Q: The target is a single-stranded DNA-binding protein from Microbulbifer.

Target sequence: MAHRRSRNKVFLMGRVTVDFESIVSRNTAIAFNVATTEIWTDRQSGSTQEKTETHRCIAYGNRAEYLIKYGCKGSLIDLEGKLQHRMRTDQHGKDHITAEIVIRDVQIIDDWKSESGYMNSTC

Starting nanobody: QVQLQESGGGLVQPGGSLRLSCAASGSIVSSLVLGWYRQDPGKGRELVALIGRGGRVLYAGSVKGRFTISRDNAKNTVYLEMSSLKPEDTAVYYCNAEPVKRGRPEPDFWGQGTQVTVSS

Modelled complex:
Amino acid sequence: MAHRRSRNKVFLMGRVTVDFESIVSRNTAIAFNVATTEIWTDRQSGSTQEKTETHRCIAYGNRAEYLIKYGCKGSLIDLEGKLQHRMRTDQHGKDHITAEIVIRDVQIIDDWKSESGYMNSTC
Amino acid sequence: QVQLQESGGGLVQPGGSLRLSCAASGSIVSSLVLGWYRQDPGKGRELVALIGRGGRVLYAGSVKGRFTISRDNAKNTVYLEMSSLKPEDTAVYYCNAEPVKRGRPEPDFWGQGTQVTVSS
Repeated sequence: MAHRRSRNKVFLMGRVTVDFESIVSRNTAIAFNVATTEIWTDRQSGSTQEKTETHRCIAYGNRAEYLIKYGCKGSLIDLEGKLQHRMRTDQHGKDHITAEIVIRDVQIIDDWKSESGYMNSTC
Repeated sequence: QVQLQESGGGLVQPGGSLRLSCAASGSIVSSLVLGWYRQDPGKGRELVALIGRGGRVLYAGSVKGRFTISRDNAKNTVYLEMSSLKPEDTAVYYCNAEPVKRGRPEPDFWGQGTQVTVSS
């Protein structure tokens, strides 16, 4: 019998909200945040509602290189990754557990053209 | 057409320091993605350090904390300051420049390479 397998996949499309940060790792690595926004109309009030979530992402190797070369704060990206929780120790020695998405596949959506005529920032 | 000229390589003892320079012509360095790569004989080139057009940097894990990439727009030059050098840093170091424009791929450019040798 085959062993029971798990699935751990995250798919996001959203905006990079902070500049990429080179982080300490045995490989090349960057950290950044992706914002996703959900918009709907409240049926009772008729008002437009909006909720934004920010997701911490880590990219390694060629994906880090790609994002540094071609992306920046404000870039629209489409990604696939895995969710993990990492313990981090702050400058006071206190441990924190944070959720992170480790990038497995990523594509910058808007850096190839500006259909509005407005240029993205200095990527 | 971007042209790159490396300098600053040489022989140094373990624990020593070197500063590599890469003078660019044909484009201003602030419009380029710039990097240093290194290569051992018979192996592929590996990334050492990268500086994006906005100034964000990326280092290989093996050199982080010891090497610093920077650029000087007035001299149109990119640098790699290497400290605490180890024998495993011995390689030919290449400067790379990639012009990046949205909506259009651009070929990247390489310098000729400069040898760094770390030995007693």

A: All structures and binding outcomes here are computed predictions, not measurements.

Q: In the first round, is the nanobody's G54→R/R56→D variant predicted to hold onto the target as well as before?

A: Yes, and even better. In CDR2, G54 only grazes target T122, whereas R54 rests against target C72 and C123. D56 trades arginine's hydrogen bond to the target's F20 backbone for packing, and sits near the negative target D19. The added contacts may outweigh that repulsion. This becomes the parent sequence.

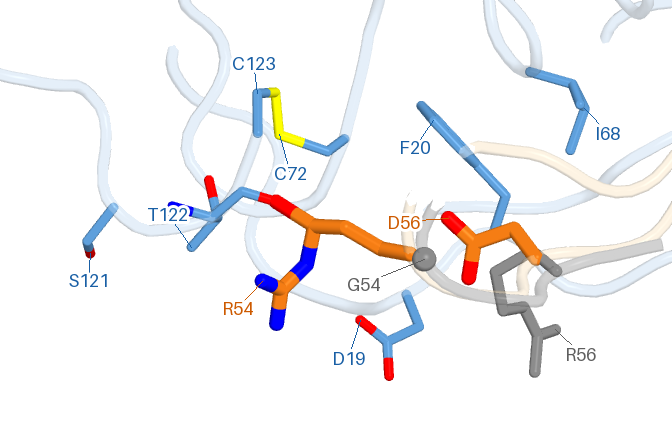
G54→R/R56→D near target D19, F20, C72 and C123, with old side chains gray, new ones orange and target residues blue. Throughout, dashed lines are the polar contacts of just the one model drawn; the text follows the consensus of the predictions, so the two can differ.

Q: Is I28→S/V29→I/R54→G tolerated without loss of predicted affinity?

A: No, much is lost, and no reliable complex emerges. Binder I28 and V29 have no stable contacts in the parent, so removing R54 from target C72 and C123 is a plausible cause, though not isolated.

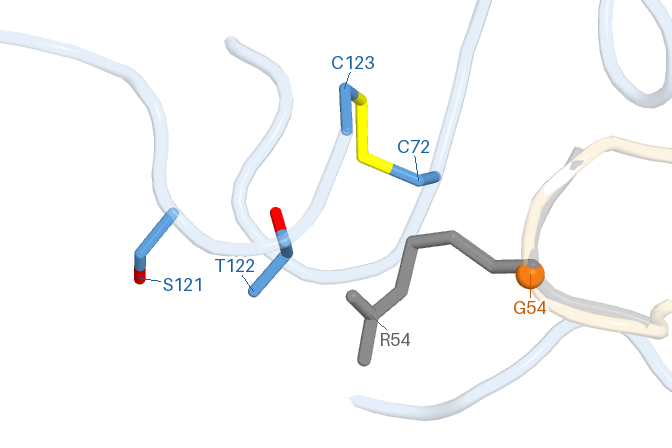
R54→G overlaid on the parent's pose, near target C72 and C123.

Q: I'm deciding whether to order D56→E/V100→I. Is it expected to bind better or worse than the parent sequence?

A: Worse; predicted binding drops. Both side chains grow but keep their neighbors: target D19 and F20 for E56, target Y70 for I100 in CDR3. The contacts don't explain the loss.

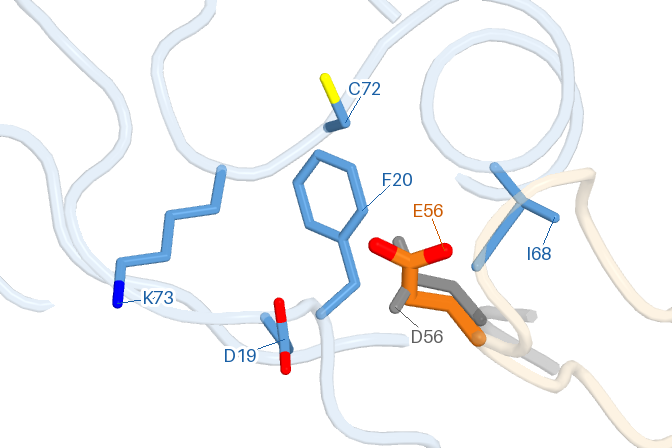
D56→E beside target D19 and F20.

Q: Is V57→D/L58→H/E98→W modelled as a weaker or stronger partner?

A: Much weaker, it appears, with no dependable placement. Binder V57 is peripheral, but L58 nestles among target T28, A29, A64, E65 and I68. Binder E98 forms a salt bridge with target K69 and a hydrogen bond with Y70. Polar histidine may suit leucine's site poorly, and tryptophan cannot supply glutamate's charge.

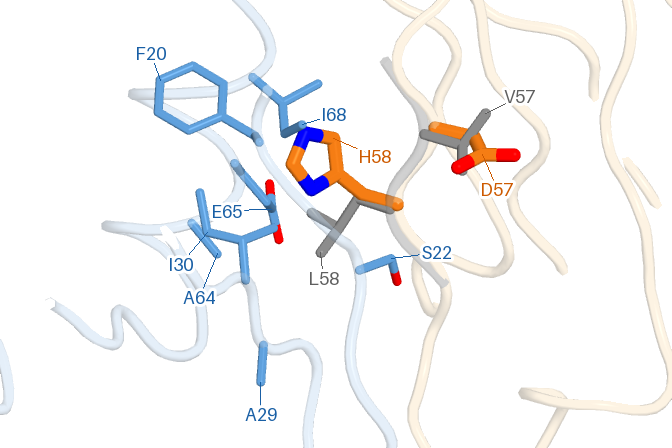
V57→D/L58→H overlaid on the parent's pose, near target S22, A64, E65 and I68.

Q: Does D56→S/Y59→G weaken or strengthen binding?

A: It strengthens predicted binding. S56 still touches target F20, probably with less repulsion from D19. Binder position 59 loses its backbone hydrogen bond to target S22, while framework G61 gains one to target T28. Both replacements join the parent sequence.

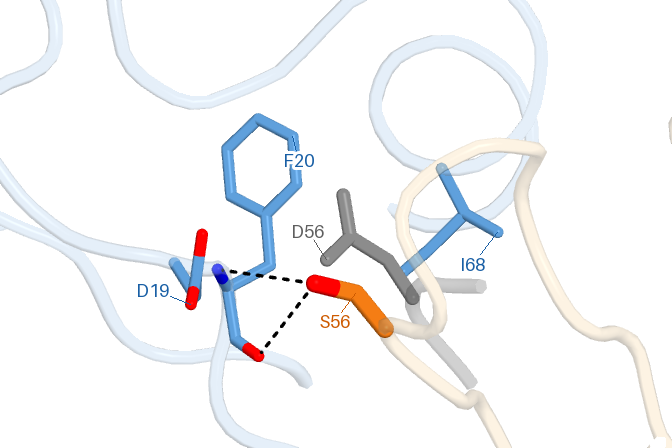
D56→S beside target D19 and F20.

Q: Does G52→E/V100→H/R104→L still hold on as well as before?

A: No, it is predicted to hold on far less well, and its position is uncertain. Binder G52 lies just by target I68, where glutamate may be too large or too charged. Histidine may also disturb V100's packing against target Y70. Binder R104 has no stable contact to lose.

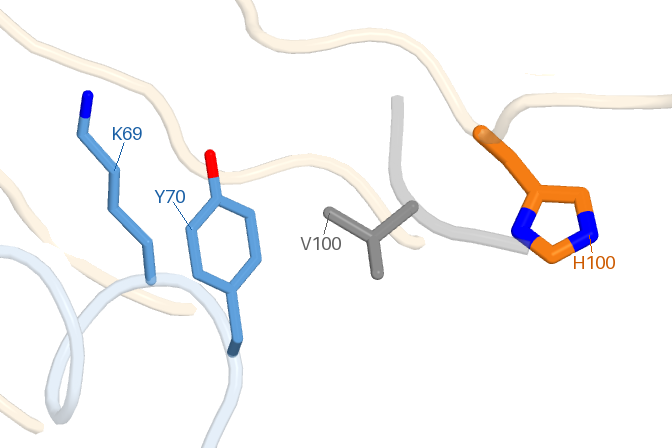
V100→H overlaid on the parent's pose, near target K69 and Y70.

Q: Is S56→D/R102→Y/G103→H tolerated without loss of affinity?

A: No, predicted affinity falls sharply. D56 returns a negative charge beside target D19. In CDR3, Y102 reaches target D111 where arginine has no regular partner, but position 103 loses its faint touch on target Y70, and binder E98 stops packing against that ring.

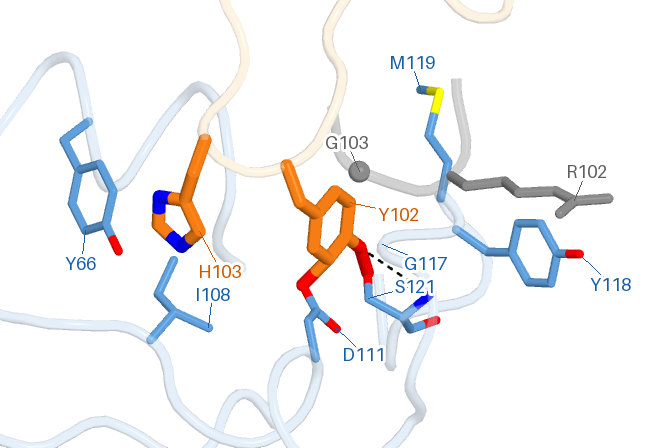
R102→Y/G103→H near target D111 and G117, with the parent overlaid on the new pose.

Q: What about ordering just R102→Y/G103→H? Does it bind better or worse than the parent sequence?

A: Worse; computed binding drops, though less steeply. Y102 gains contacts with target D111, W112, K113 and G117, while position 103 brushes target W112 instead of Y70. More contacts evidently need not help. The previous round differs only by D56, suggesting that aspartate is costly in this setting.

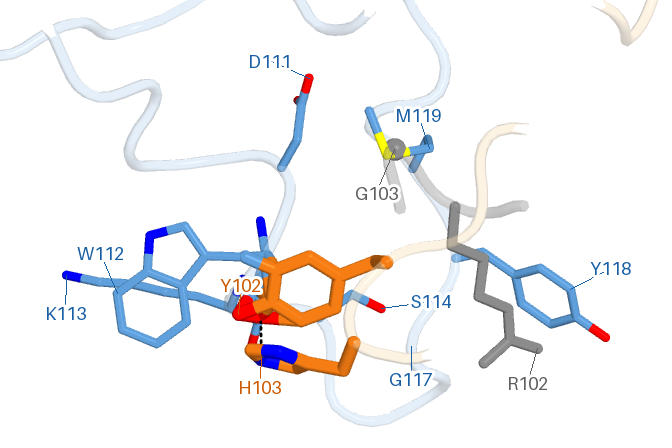
R102→Y/G103→H near target D111, W112 and K113, with the parent overlaid on the new pose.

Q: Is V33→K/R102→N a weaker or stronger partner?

A: Far weaker in the prediction, with no convincing bound arrangement. V33 in CDR1 lies against target K69, so lysine there could bring crowding and repulsion. Binder R102 has no lasting contact, making it the less likely cause.

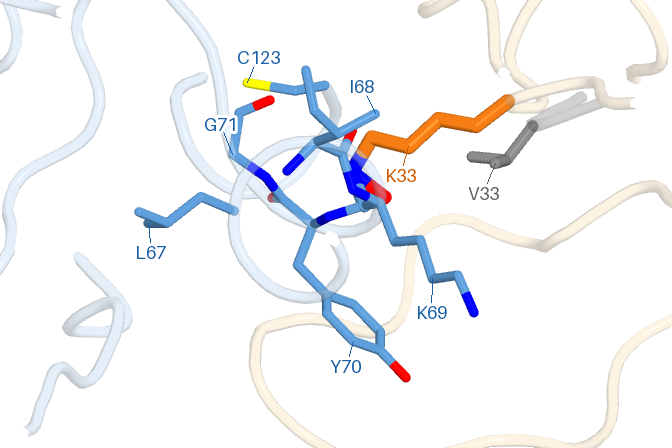
V33→K near target K69 and Y70.

Q: Does L50→W/V57→S/G103→I weaken or strengthen binding?

A: It greatly weakens modelled binding and leaves the docking unresolved. L50 in CDR2 fits against target helix residues E65, I68 and K69, where tryptophan may be too bulky. Binder V57 and G103 only skim the target, though their replacements could contribute.

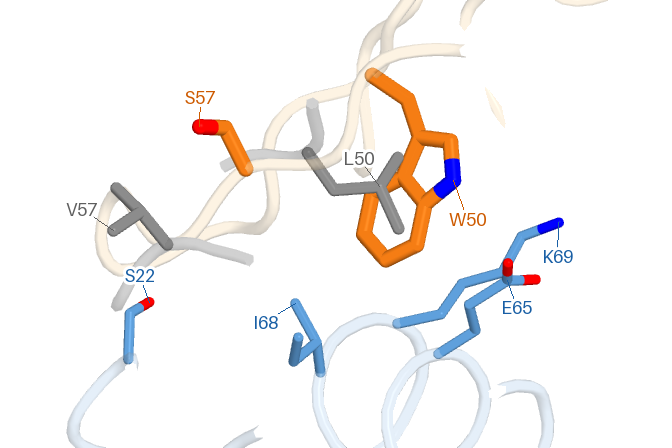
L50→W/V57→S near target S22, E65, I68 and K69.

Q: Does G52→S/S56→D/R102→Y still hold on as well as before?

A: Yes, and it is predicted to hold even better. S52 turns glycine's glancing touch on target I68 into packing. Y102, like the arginine, finds no stable partner, and D56 sits near target D19 without serine's packing on F20. The small addition at 52 plausibly helps, but no variant isolates it. All three enter the parent sequence.

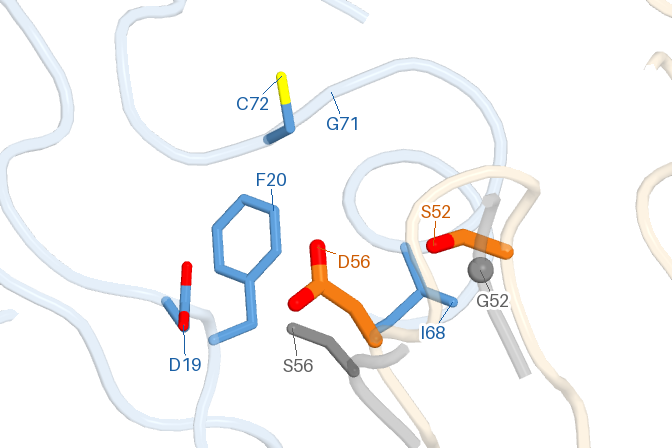
G52→S/S56→D near target D19, F20 and I68.

Q: Is G103→H/R104→Y tolerated without loss of affinity?

A: No, the predicted loss is large. Neither binder position has a stable contact in the parent, and afterward H103 merely grazes target G117. The contacts leave this unexplained.

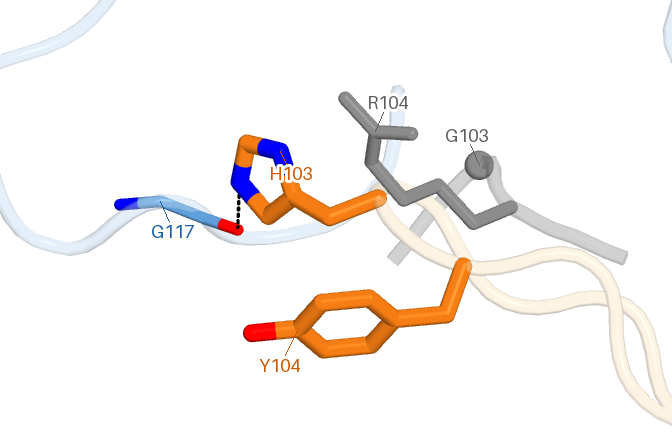
G103→H/R104→Y near target G117, with the parent overlaid on the new pose.

Q: If I order D56→S/L58→I, should I expect better or worse binding?

A: Much worse; predicted binding collapses, with no trustworthy structure. S56 removes the charge near target D19 and features in an earlier gain, so suspicion falls on binder I58. Isoleucine branches closer to the backbone and may not reproduce leucine's fit against target T28, A64, E65 and I68.

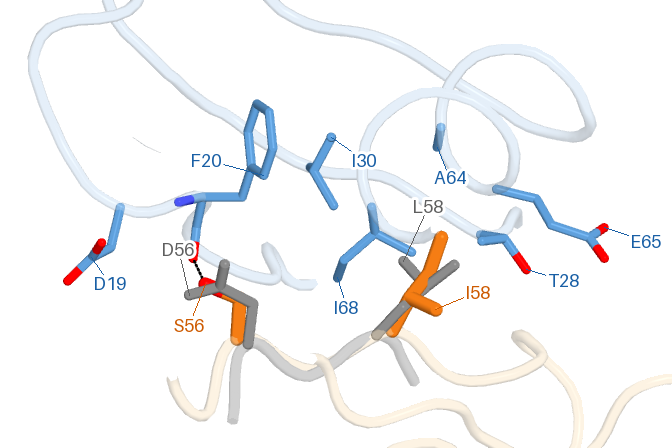
D56→S/L58→I near target D19, T28, A64, E65 and I68.

Q: Is G103→H/P107→A a weaker or stronger partner?

A: Apparently neither; predicted binding is about the same. Unlike glycine, H103 hydrogen-bonds to the target's Y70 backbone and touches I108 and C123, while binder position 107 stays without a regular partner. The new contacts bring no clear net gain, so the parent sequence stays.

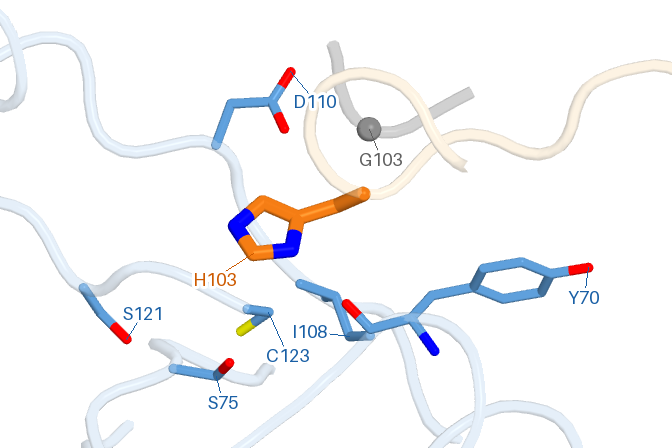
G103→H near target Y70, I108 and C123.

Q: Does S52→T/G59→M weaken or strengthen binding?

A: It weakens predicted binding greatly. T52 still meets target I68, and M59 keeps the backbone hydrogen bond that G59 now makes to target S22. Binder D56 and K64 gain contacts with target I68 and S22, respectively, but binder L50 leaves target E65 and binder G61 loses its bond to target T28. The larger side chains may shift how CDR2 sits.

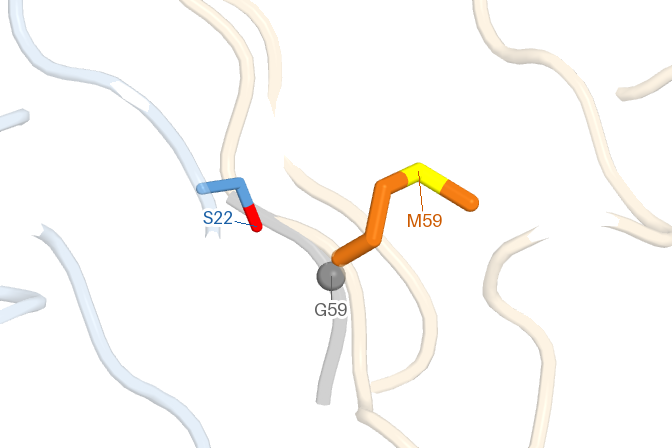
G59→M beside target S22.

Q: Which design comes out best overall?

A: The one carrying G52→S/G54→R/R56→D/Y59→G/R102→Y. It is predicted to bind far better than the start, with a confidently modelled interface.

Its sequence: QVQLQESGGGLVQPGGSLRLSCAASGSIVSSLVLGWYRQDPGKGRELVALISRRGDVLGAGSVKGRFTISRDNAKNTVYLEMSSLKPEDTAVYYCNAEPVKYGRPEPDFWGQGTQVTVSS

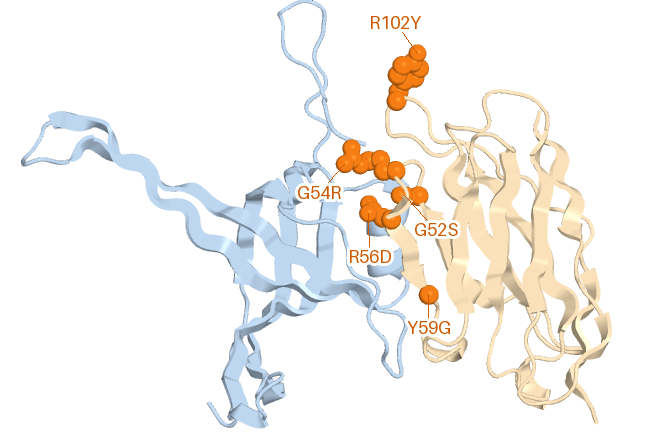
The final complex, with the target pale blue, the binder pale orange and side chains that differ from the start as orange spheres.

Q: What does this target want from a binder?

A: The predictions favor moderately sized hydrophobic side chains against the target's A64 to Y70 helix: binder V33, L47, L50, L58 and V100, with P105 also on target Y70. An acidic binder E98 pairs with target K69 and bonds to Y70. Around CDR2, they favor a small serine at 52 against target I68, arginines at 53 and 54 by target C123, and glycines at 59 and 61 making backbone bonds to target S22 and T28. Binder position 56 depends on context, with both serine and aspartate appearing in gains and losses.

They disfavor variants with a positive charge at binder position 33, tryptophan at 50 or 98, glutamate or threonine at 52, or histidine or isoleucine at 58 or 100. Extra CDR3 contacts around target D111 bring no predicted benefit. Because the replacements come in groups, these preferences for individual positions remain inferences.